# Substitutions in a nanobody modelled against an RNA-binding S4 domain protein

The target was an RNA-binding S4 domain-containing protein from Alteromonadales.

Target sequence: MTESIRLDKFLWAARFAKTRSVARDLVQSGKVTVNGQKVKPAKTVQVGDLVKCPRGYDVYEIEILALSEQRRSAQEAAKLFQETTESQTKREAQAELRKLNALYNPHPDTKPDKKQRRDLLKFKNS

Starting nanobody (VHH): DVQLQASGGGSVQAGGSLRLSCVASQNISNVDRLGWYRQVPGSQRERVALIRNGDIEYAGSVEGRFTISRDNAKNSIYLQMNNLKPEDSAVYYCRANFGENYWGQGTQVTVSS

Structure prediction before any mutation:
């Protein structure tokens, strides 16, 4: 029975990193915090800990709901944590900004209609 | 730093009630995350109840039987546990986030059938 596991193992099992080595590097880079503090890869975590970790071009803040020593499907891995409301809100806002910024870089086969352009101007001015 | 002092555990028969208390050494009025967790030795800690930004969440196994509350004037967090079952036996830990995550020392709850 596992009461705690290493942070790098958790990040790997939860699919925040493809390998344990990538997870260790992420933690050593100083971009991962546990309960608000920078930590070493060997730091152990348990249910209830808050982890802030980069994933792609976003930073996720999650609460640990369960521990696993195995890396399973993405569907199962998603059951290991719950993203905080603030983290989710920030990511959703950034995703919307990325969509709007794509309208500034038209592709030869696509361009925004008048409504999409008007909405972009409203977003920039608010 | 911040200290959390948990109390109110004890032994009860199934169907009984207990009220857990957790007193913080600092003012909790602005604390957004307050909760109760429990752990049986050799098992993972389980989230039981959480107040998060004013919203309350319960584990499915305790919903309708347990009630989390706070009293900011007393810097206290409570867990009212009704209709207790043997599977509720565990050490109960309170939690509060004062920018960092703090834990109480735990209080034992034992429910006999």
């Amino acid at each position: 029975m596992t009461e705690s596991i290493r942070l790098d193992k958790f990040l790997w099992a939860a699919r925040f990193a493809k390998t344990r080595s990538v997870a260790r590097d992420l933690v050593q880079s100083g971009k991962v915090t546990v309960n608000g503090q920078k930590v070493k890869p060997a730091k152990t975590v348990q249910v209830g800990d808050l982890v802030k970790c980069p994933r792609g071009y976003d930073v996720y803040e999650i609460e640990i709901l369960a521990l696993s020593e195995q890396r399973r499907s993405a569907q199962e891995a998603a059951k290991l944590f719950q993203e905080t409301t603030e983290s989710q809100t920030k990511r959703e806002a950034q995703a919307e900004l990325r969509k709007l910024n794509a309208l500034y870089n038209p592709h030869p086969d696509t361009k925004p209609d008048k409504k999409q352009r008007r909405d972009l101007l409203k977003f920039k001015n608010s | 730093d911040v200290q959390l002092q948990a109390s109110g555990g004890g032994s009860v028969q199934a169907g009984g009630s207990l009220r857990l208390s957790c007193v913080a050494s600092q003012n909790i009025s602005n604390v957004d995350r307050l909760g109760w967790y429990r752990q049986v030795p050799g098992s993972q800690r389980e989230r039981v109840a959480l107040i998060r930004n004013g919203d309350i969440e319960y584990a499915g196994s305790v919903e309708g039987r347990f009630t989390i509350s706070r009293d900011n004037a007393k810097n206290s967090i409570y867990l009212q546990m009704n209709n207790l079952k043997p599977e509720d036996s565990a050490v109960y830990y309170c939690r509060a986030n004062f920018g960092e995550n703090y834990w109480g020392q735990g209080t034992q709850v034992t429910v006999s059938s």

The starting design had no reliably defined position on the target. All structures and binding outcomes here were computed predictions, not measurements. Residues are numbered sequentially along each chain, not by an antibody scheme, and every substitution was made in the binder.

## Positions across the CDR loops

Step 1 introduced E57Q+E100Y, and the variant was predicted to perform worse than the running best, still the starting design. It removed acidic side chains from CDR2 and CDR3, but no dependable pose emerged, so contacts could not explain the decline.

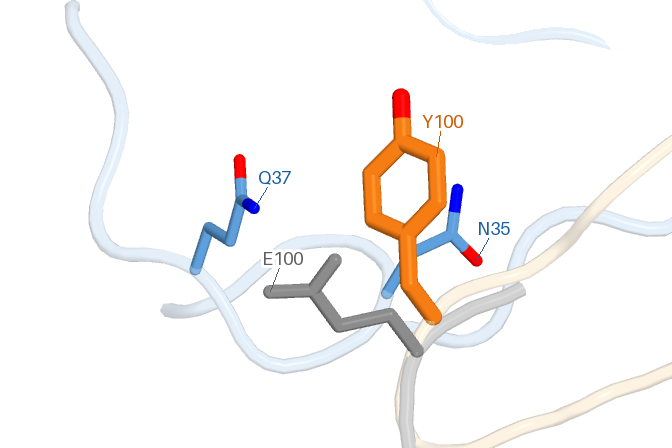
E100Y near target Asn35 and Gln37, with the old side chain gray, the new one orange and target residues blue. In every panel, a dashed line is a polar contact in that particular model; only those that persist from model to model count as bonds in the text.

In step 2, E57L+N101Q was detrimental to predicted binding. Binder Glu57 became hydrophobic and the CDR3 amide at position 101 grew longer, while the nanobody's placement stayed uncertain.

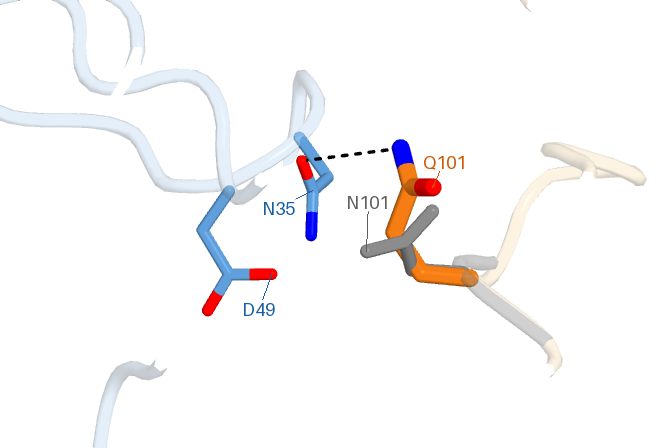
N101Q near target Asn35 and Asp49, with the old binder laid onto the new pose.

Step 3, R33Q+N97F, was a predicted loser for binding. Neutralizing the CDR1 arginine and adding an aromatic ring to CDR3 again left no trustworthy interface to interpret.

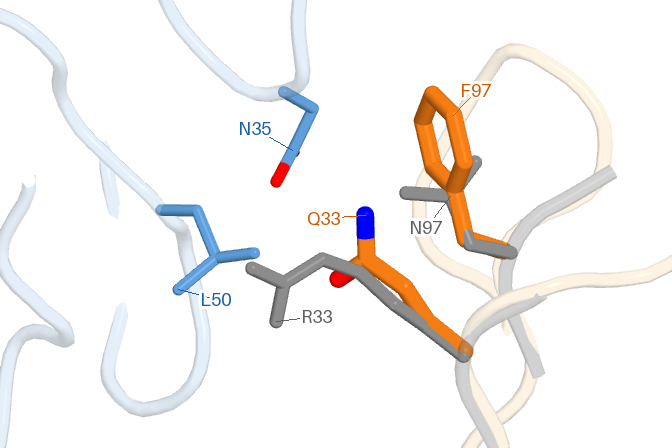
R33Q+N97F near target Asn35 and Leu50, with the old binder laid onto the new pose.

For V31I+N97L in step 4, predicted binding was far higher, and the variant became the running best. A defined pose appeared, with binder Leu97 of CDR3 resting against target Asn35 and Leu50, while Ile31 of CDR1 made no lasting contact. Leucine plausibly suited the nonpolar target Leu50 better than asparagine had, although neither substitution was tested alone.

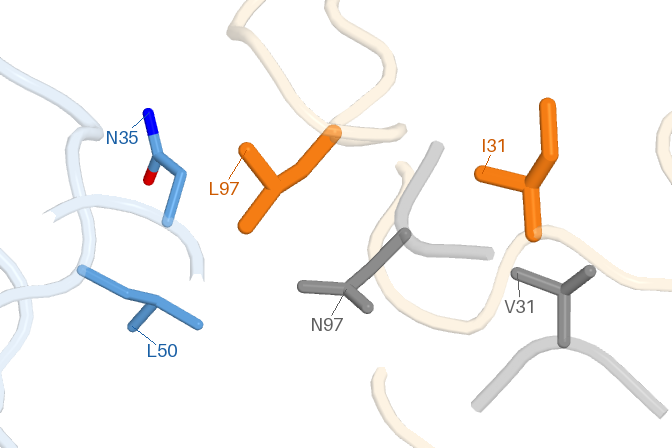
V31I+N97L, shown with target Asn35 and Leu50.

In step 5, the R33Y+L97N variant performed far worse than the running best in the prediction, and the pose was lost. Binder Arg33 had lain against target Leu50 and formed a salt bridge with target Glu63. Tyrosine could not supply that charge, and restoring Asn97 removed the leucine's packing surface, so either change could have been responsible.

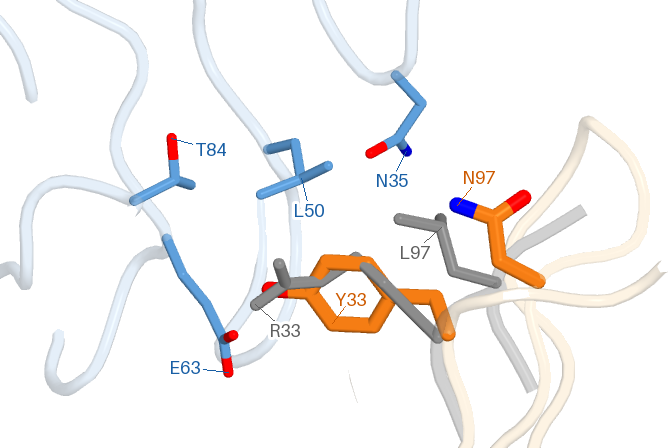
R33Y+L97N laid onto the earlier design's pose, with target Asn35, Leu50, Glu63 and Thr84.

## CDR2 and the arginines facing target Glu63

In step 6, N53K+F98L was beneficial for predicted binding and was carried forward. Binder Asn53 had only grazed target Glu86, and neither Lys53 nor either residue at CDR3 position 98 held a consistent contact. Framework Arg45 gained a hydrogen bond to target Thr2, but the substituted residues' own contacts did not explain the gain.

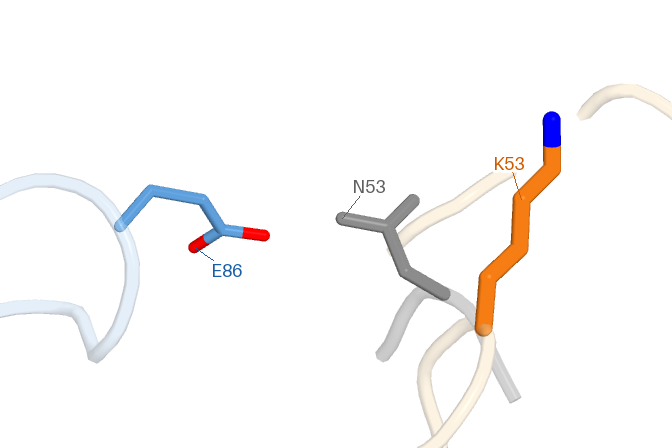
N53K, shown with target Glu86.

Step 7, L50H+R52L in CDR2, was a predicted loser by a wide margin. Binder position 50 brushed target Glu63 both before and after. Binder Arg52 had formed a salt bridge with target Glu86, whereas Leu52 leaned on target Thr84. Binder Lys53 took over the bridge and framework Gln44 lost its packing on target Ala66, an exchange that did not clearly account for so large a fall.

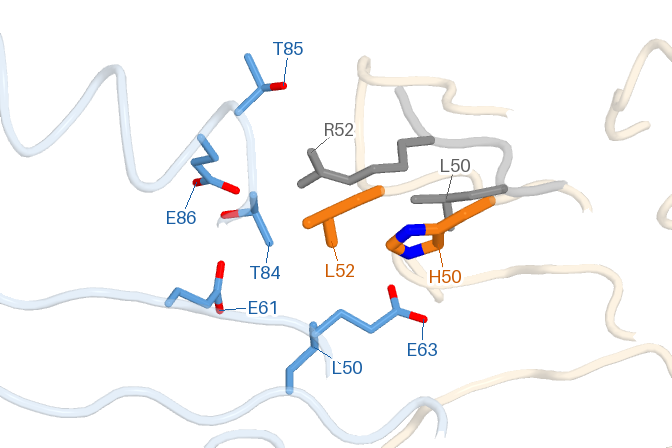
L50H+R52L, shown with target Leu50, Glu61, Glu63, Thr84, Thr85 and Glu86.

For R33N+R95L in step 8, predicted binding was far lower, with no reliable pose. Both binder arginines had formed salt bridges with target Glu63, and Arg95 of CDR3 had also hydrogen-bonded to the backbone of target Gly48. The shorter, neutral replacements probably left the acidic side chain without adequate partners.

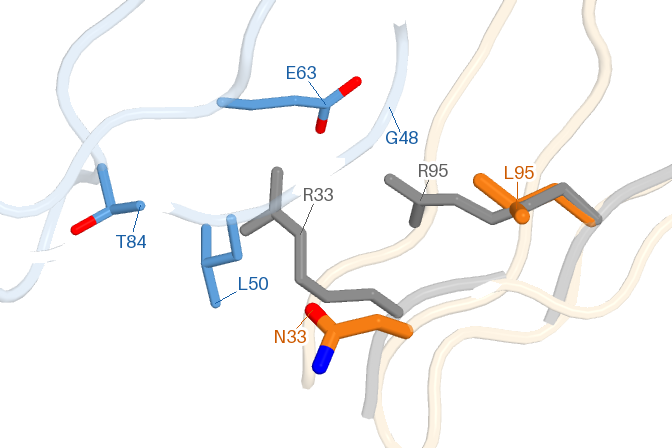
R33N+R95L laid onto the earlier design's pose, with target Gly48, Leu50, Glu63 and Thr84.

In step 9, the R52S+G54L variant was predicted to perform better than the running best and replaced it. Binder Ser52 gave up the salt bridge to target Glu86, which was therefore dispensable in this setting. Leu54 packed against target Thr85 and Glu86 at a helix, where glycine had made no lasting contact.

The wider interface also shifted. Binder Asp55 gained a hydrogen bond to target Thr85, and framework Arg47 settled against target Leu65. Binder Gln44, Arg45 and Trp103 lost contacts with target Ala66, Thr2 and Gln46, respectively. The added CDR2 packing may have outweighed these losses.

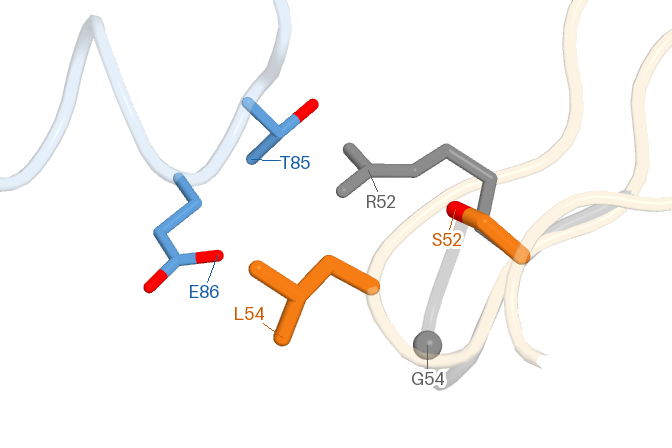
R52S+G54L near target Thr85 and Glu86, with the old binder laid onto the new pose.

In step 10, R33Y+D55P was strongly detrimental to predicted binding, and the pose became uncertain. The variant lacked both the charge that binder Arg33 offered target Glu63 and the carboxylate that Asp55 offered target Thr85. Proline may also have constrained the CDR2 backbone.

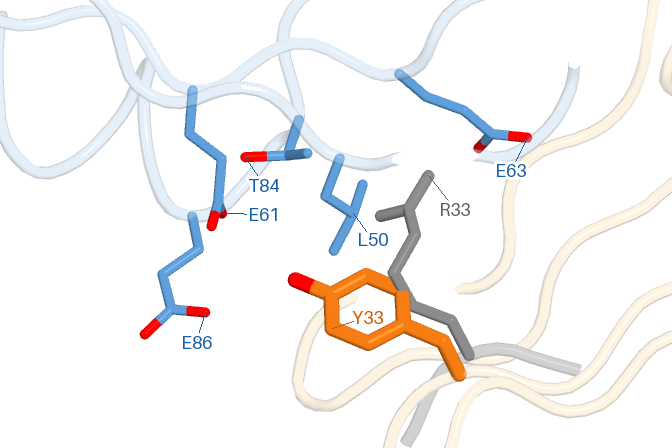
R33Y, shown with target Leu50, Glu61, Glu63, Thr84 and Glu86.

## CDR3 and the target strand around Leu50

Step 11, L97H+N101L, was a predicted loser for binding. Binder His97 still packed on target Leu50 but traded Asn35 for Glu63, and binder Arg95 lost its salt bridge to that glutamate. Binder Asn101 had hydrogen-bonded to target Asp49 and the Gly48 backbone, whereas the nonpolar Leu101 only packed against target Gln46. New links from binder Glu100 to target Lys43 and from binder Trp103 to target Gln46 apparently did not compensate.

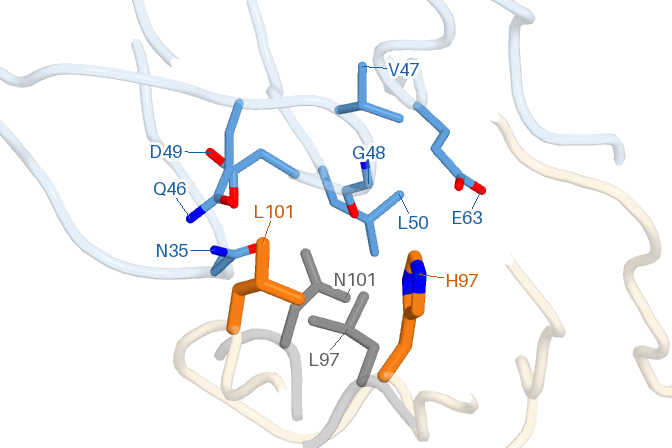
L97H+N101L, shown with target Asn35, Gln46, Val47, Gly48, Asp49, Leu50 and Glu63.

For D55Y+L97S in step 12, predicted binding was far lower. Binder Ser97 scarcely reached target Leu50, and Tyr55 made only glancing contact with target Thr85 in place of a hydrogen bond. Binder Leu54 also came away from target Glu86. Binder Arg45 and Asn101 gained hydrogen bonds to target Gln46 and Asn35, respectively, but the looser fit of both loops probably mattered more.

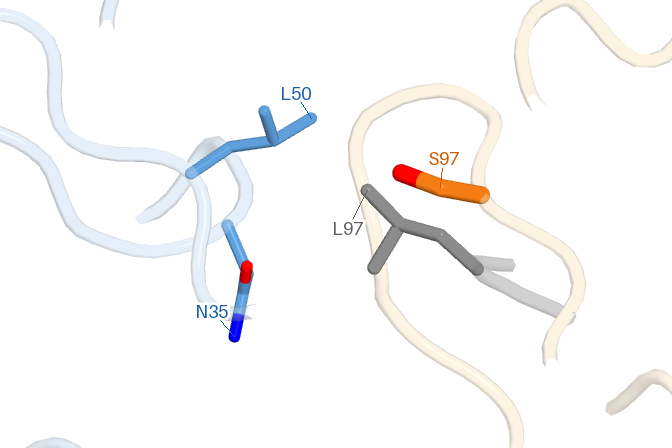
L97S, shown with target Asn35 and Leu50.

In step 13, the L54F+N101D variant was predicted to perform far worse than the running best and had no settled pose. Phenylalanine may have been too bulky where binder Leu54 met target Thr85 and Glu86. Aspartate lacked the donor group of binder Asn101 and would have brought a negative charge close to target Asp49.

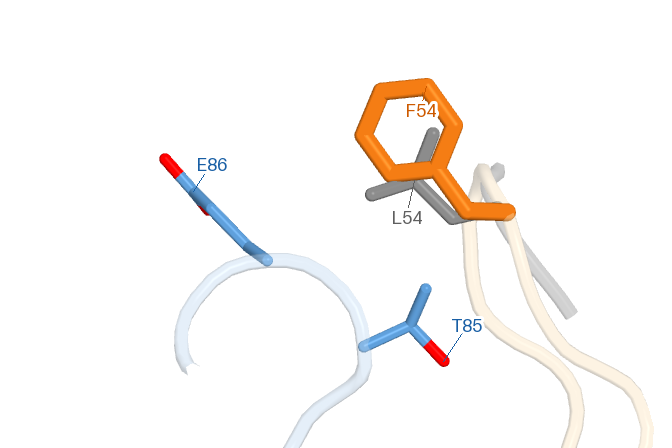
L54F laid onto the earlier design's pose, with target Thr85 and Glu86.

In step 14, R33E+D55N was highly detrimental to predicted binding, again without a dependable pose. Reversing the charge at binder position 33 likely turned attraction to target Glu63 into repulsion. Asn55 could in principle still have hydrogen-bonded to target Thr85, but its effect was not isolated.

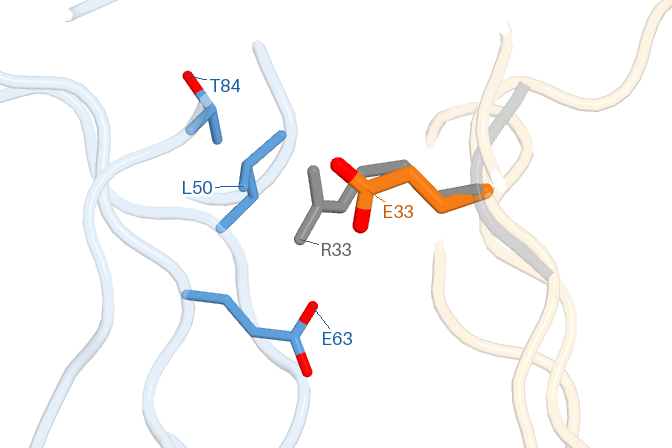
R33E laid onto the earlier design's pose, with target Leu50, Glu63 and Thr84.

Step 15, R33S+L97K, was a heavy loser for predicted binding. Both original binder side chains had packed against target Leu50. Serine was probably too short to do so, and lysine put a charge beside a nonpolar surface. Moving the positive charge from CDR1 to CDR3 did not preserve the pose.

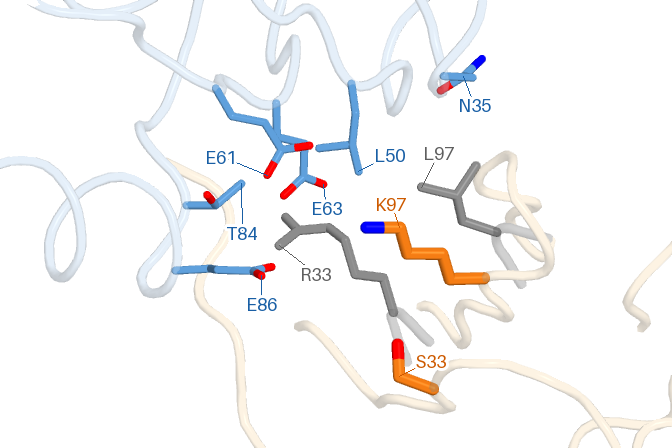
R33S+L97K, shown with target Asn35, Leu50, Glu61, Glu63, Thr84 and Glu86.

For G99M+N101D in step 16, predicted binding was far lower and the placement unreliable. Binder Gly99 had lightly touched target Asn35 and Gln37, perhaps leaving little room for methionine. Asp101 had now accompanied a lost pose for the second time, consistent with a poor match to target Asp49 and the Gly48 backbone.

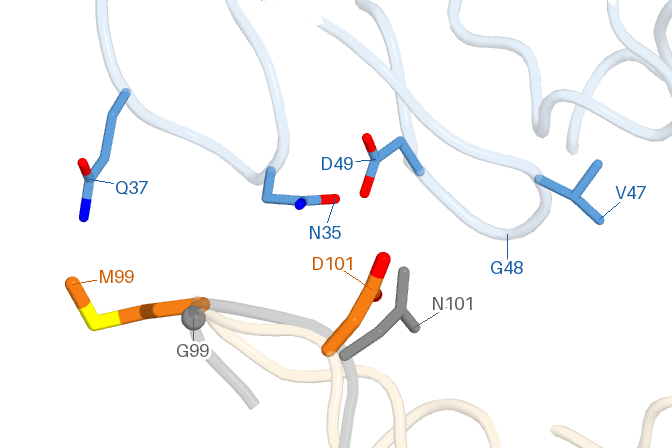
G99M+N101D laid onto the earlier design's pose, with target Asn35, Gln37, Val47, Gly48 and Asp49.

## CDR2 at the target helix bearing Thr85

In step 17, the R33Y+D55I variant performed far worse than the running best in the prediction. The side chain of binder Ile55 could not hydrogen-bond to target Thr85, and Tyr33 could not form a salt bridge with target Glu63. As with every replacement of Arg33, no firm pose was found, although each had come with a second substitution.

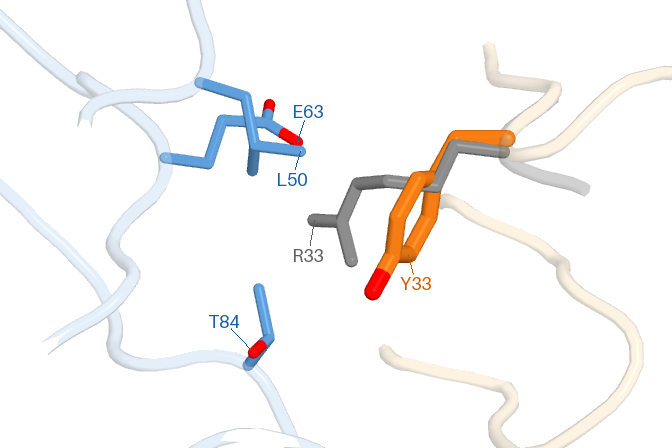
R33Y laid onto the earlier design's pose, with target Leu50, Glu63 and Thr84.

In step 18, L50H+L54H was detrimental to predicted binding. Binder position 50 remained at the fringe of target Glu63, while His54 kept the packing on target Glu86 but lost Thr85. Binder Asp32 also came close to Glu86, so like-charge repulsion may have added to the cost of reduced packing.

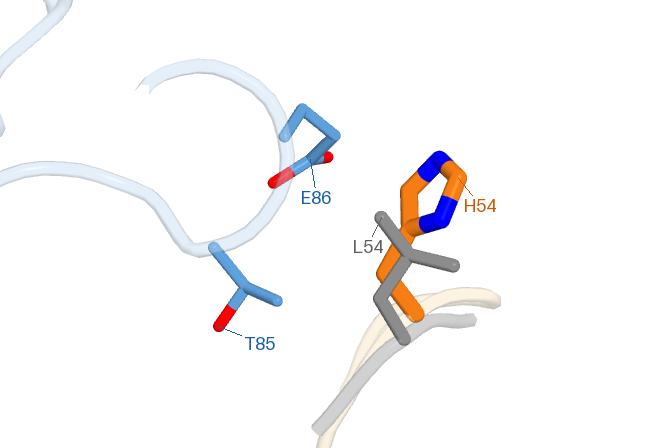
L54H, shown with target Thr85 and Glu86.

Step 19, L50I+D55Y, was a predicted loser by a large margin. Binder Ile50, like leucine, only skimmed target Glu63. Tyr55 packed on target Thr85 instead of hydrogen-bonding to it, and binder Leu54 lost its own contact there, suggesting that the ring crowded its neighbour. Binder Gln44 regained packing on target Ala66, apparently without offsetting this.

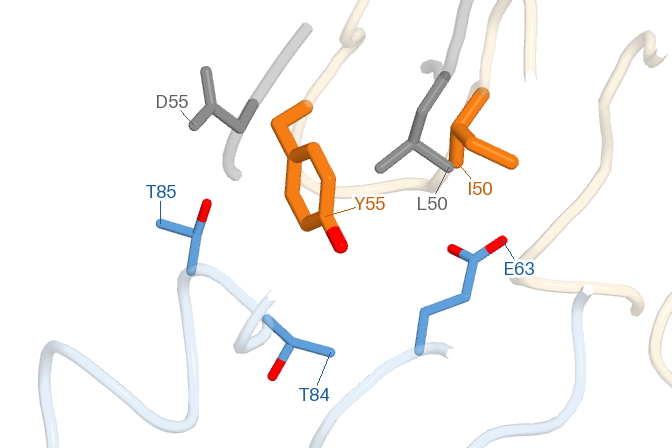
L50I+D55Y, shown with target Glu63, Thr84 and Thr85.

## The complete interface

The best design overall came from step 9 and carried V31I+R52S+N53K+G54L+N97L+F98L. It was predicted to bind far better than the starting design, with a confidently modelled interface.

Final sequence: DVQLQASGGGSVQAGGSLRLSCVASQNISNIDRLGWYRQVPGSQRERVALISKLDIEYAGSVEGRFTISRDNAKNSIYLQMNNLKPEDSAVYYCRALLGENYWGQGTQVTVSS

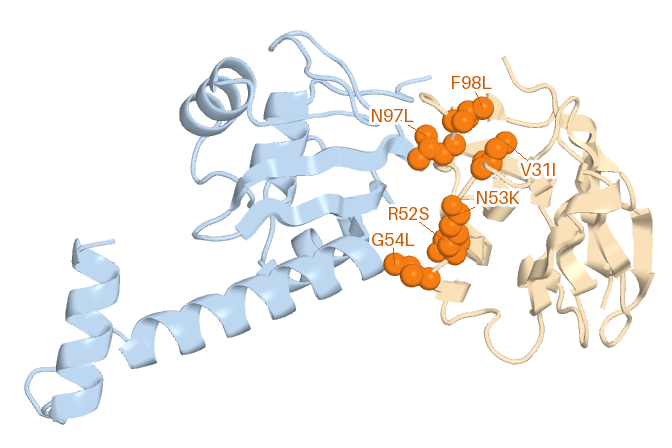
The whole final complex, with the target pale blue, the binder pale orange and side chains that differ from the start as orange spheres.

The predictions favored positive charge around target Glu63, supplied by binder Arg33, Arg47 and Arg95, along with a hydrogen bond from Tyr37. They also favored medium-sized aliphatic side chains, with binder Leu97 against target Asn35 and Leu50, and binder Leu54 against target Thr85 and Glu86.

Small polar groups suited the neighbouring sites: a neutral amide at binder position 101 for target Asp49 and the Gly48 backbone, and aspartate at binder position 55 for target Thr85. Further modelled support came from binder Arg47 and Glu57 at target Gln82, and from binder Gln44 at target Leu67.

The predictions disfavored removing the arginines at binder positions 33 and 95, placing acids opposite target Glu63 or Asp49, putting polar or charged residues at binder position 97, and adding rings at binder positions 54 or 55. Because substitutions were always paired, these preferences remain inferences about the individual positions.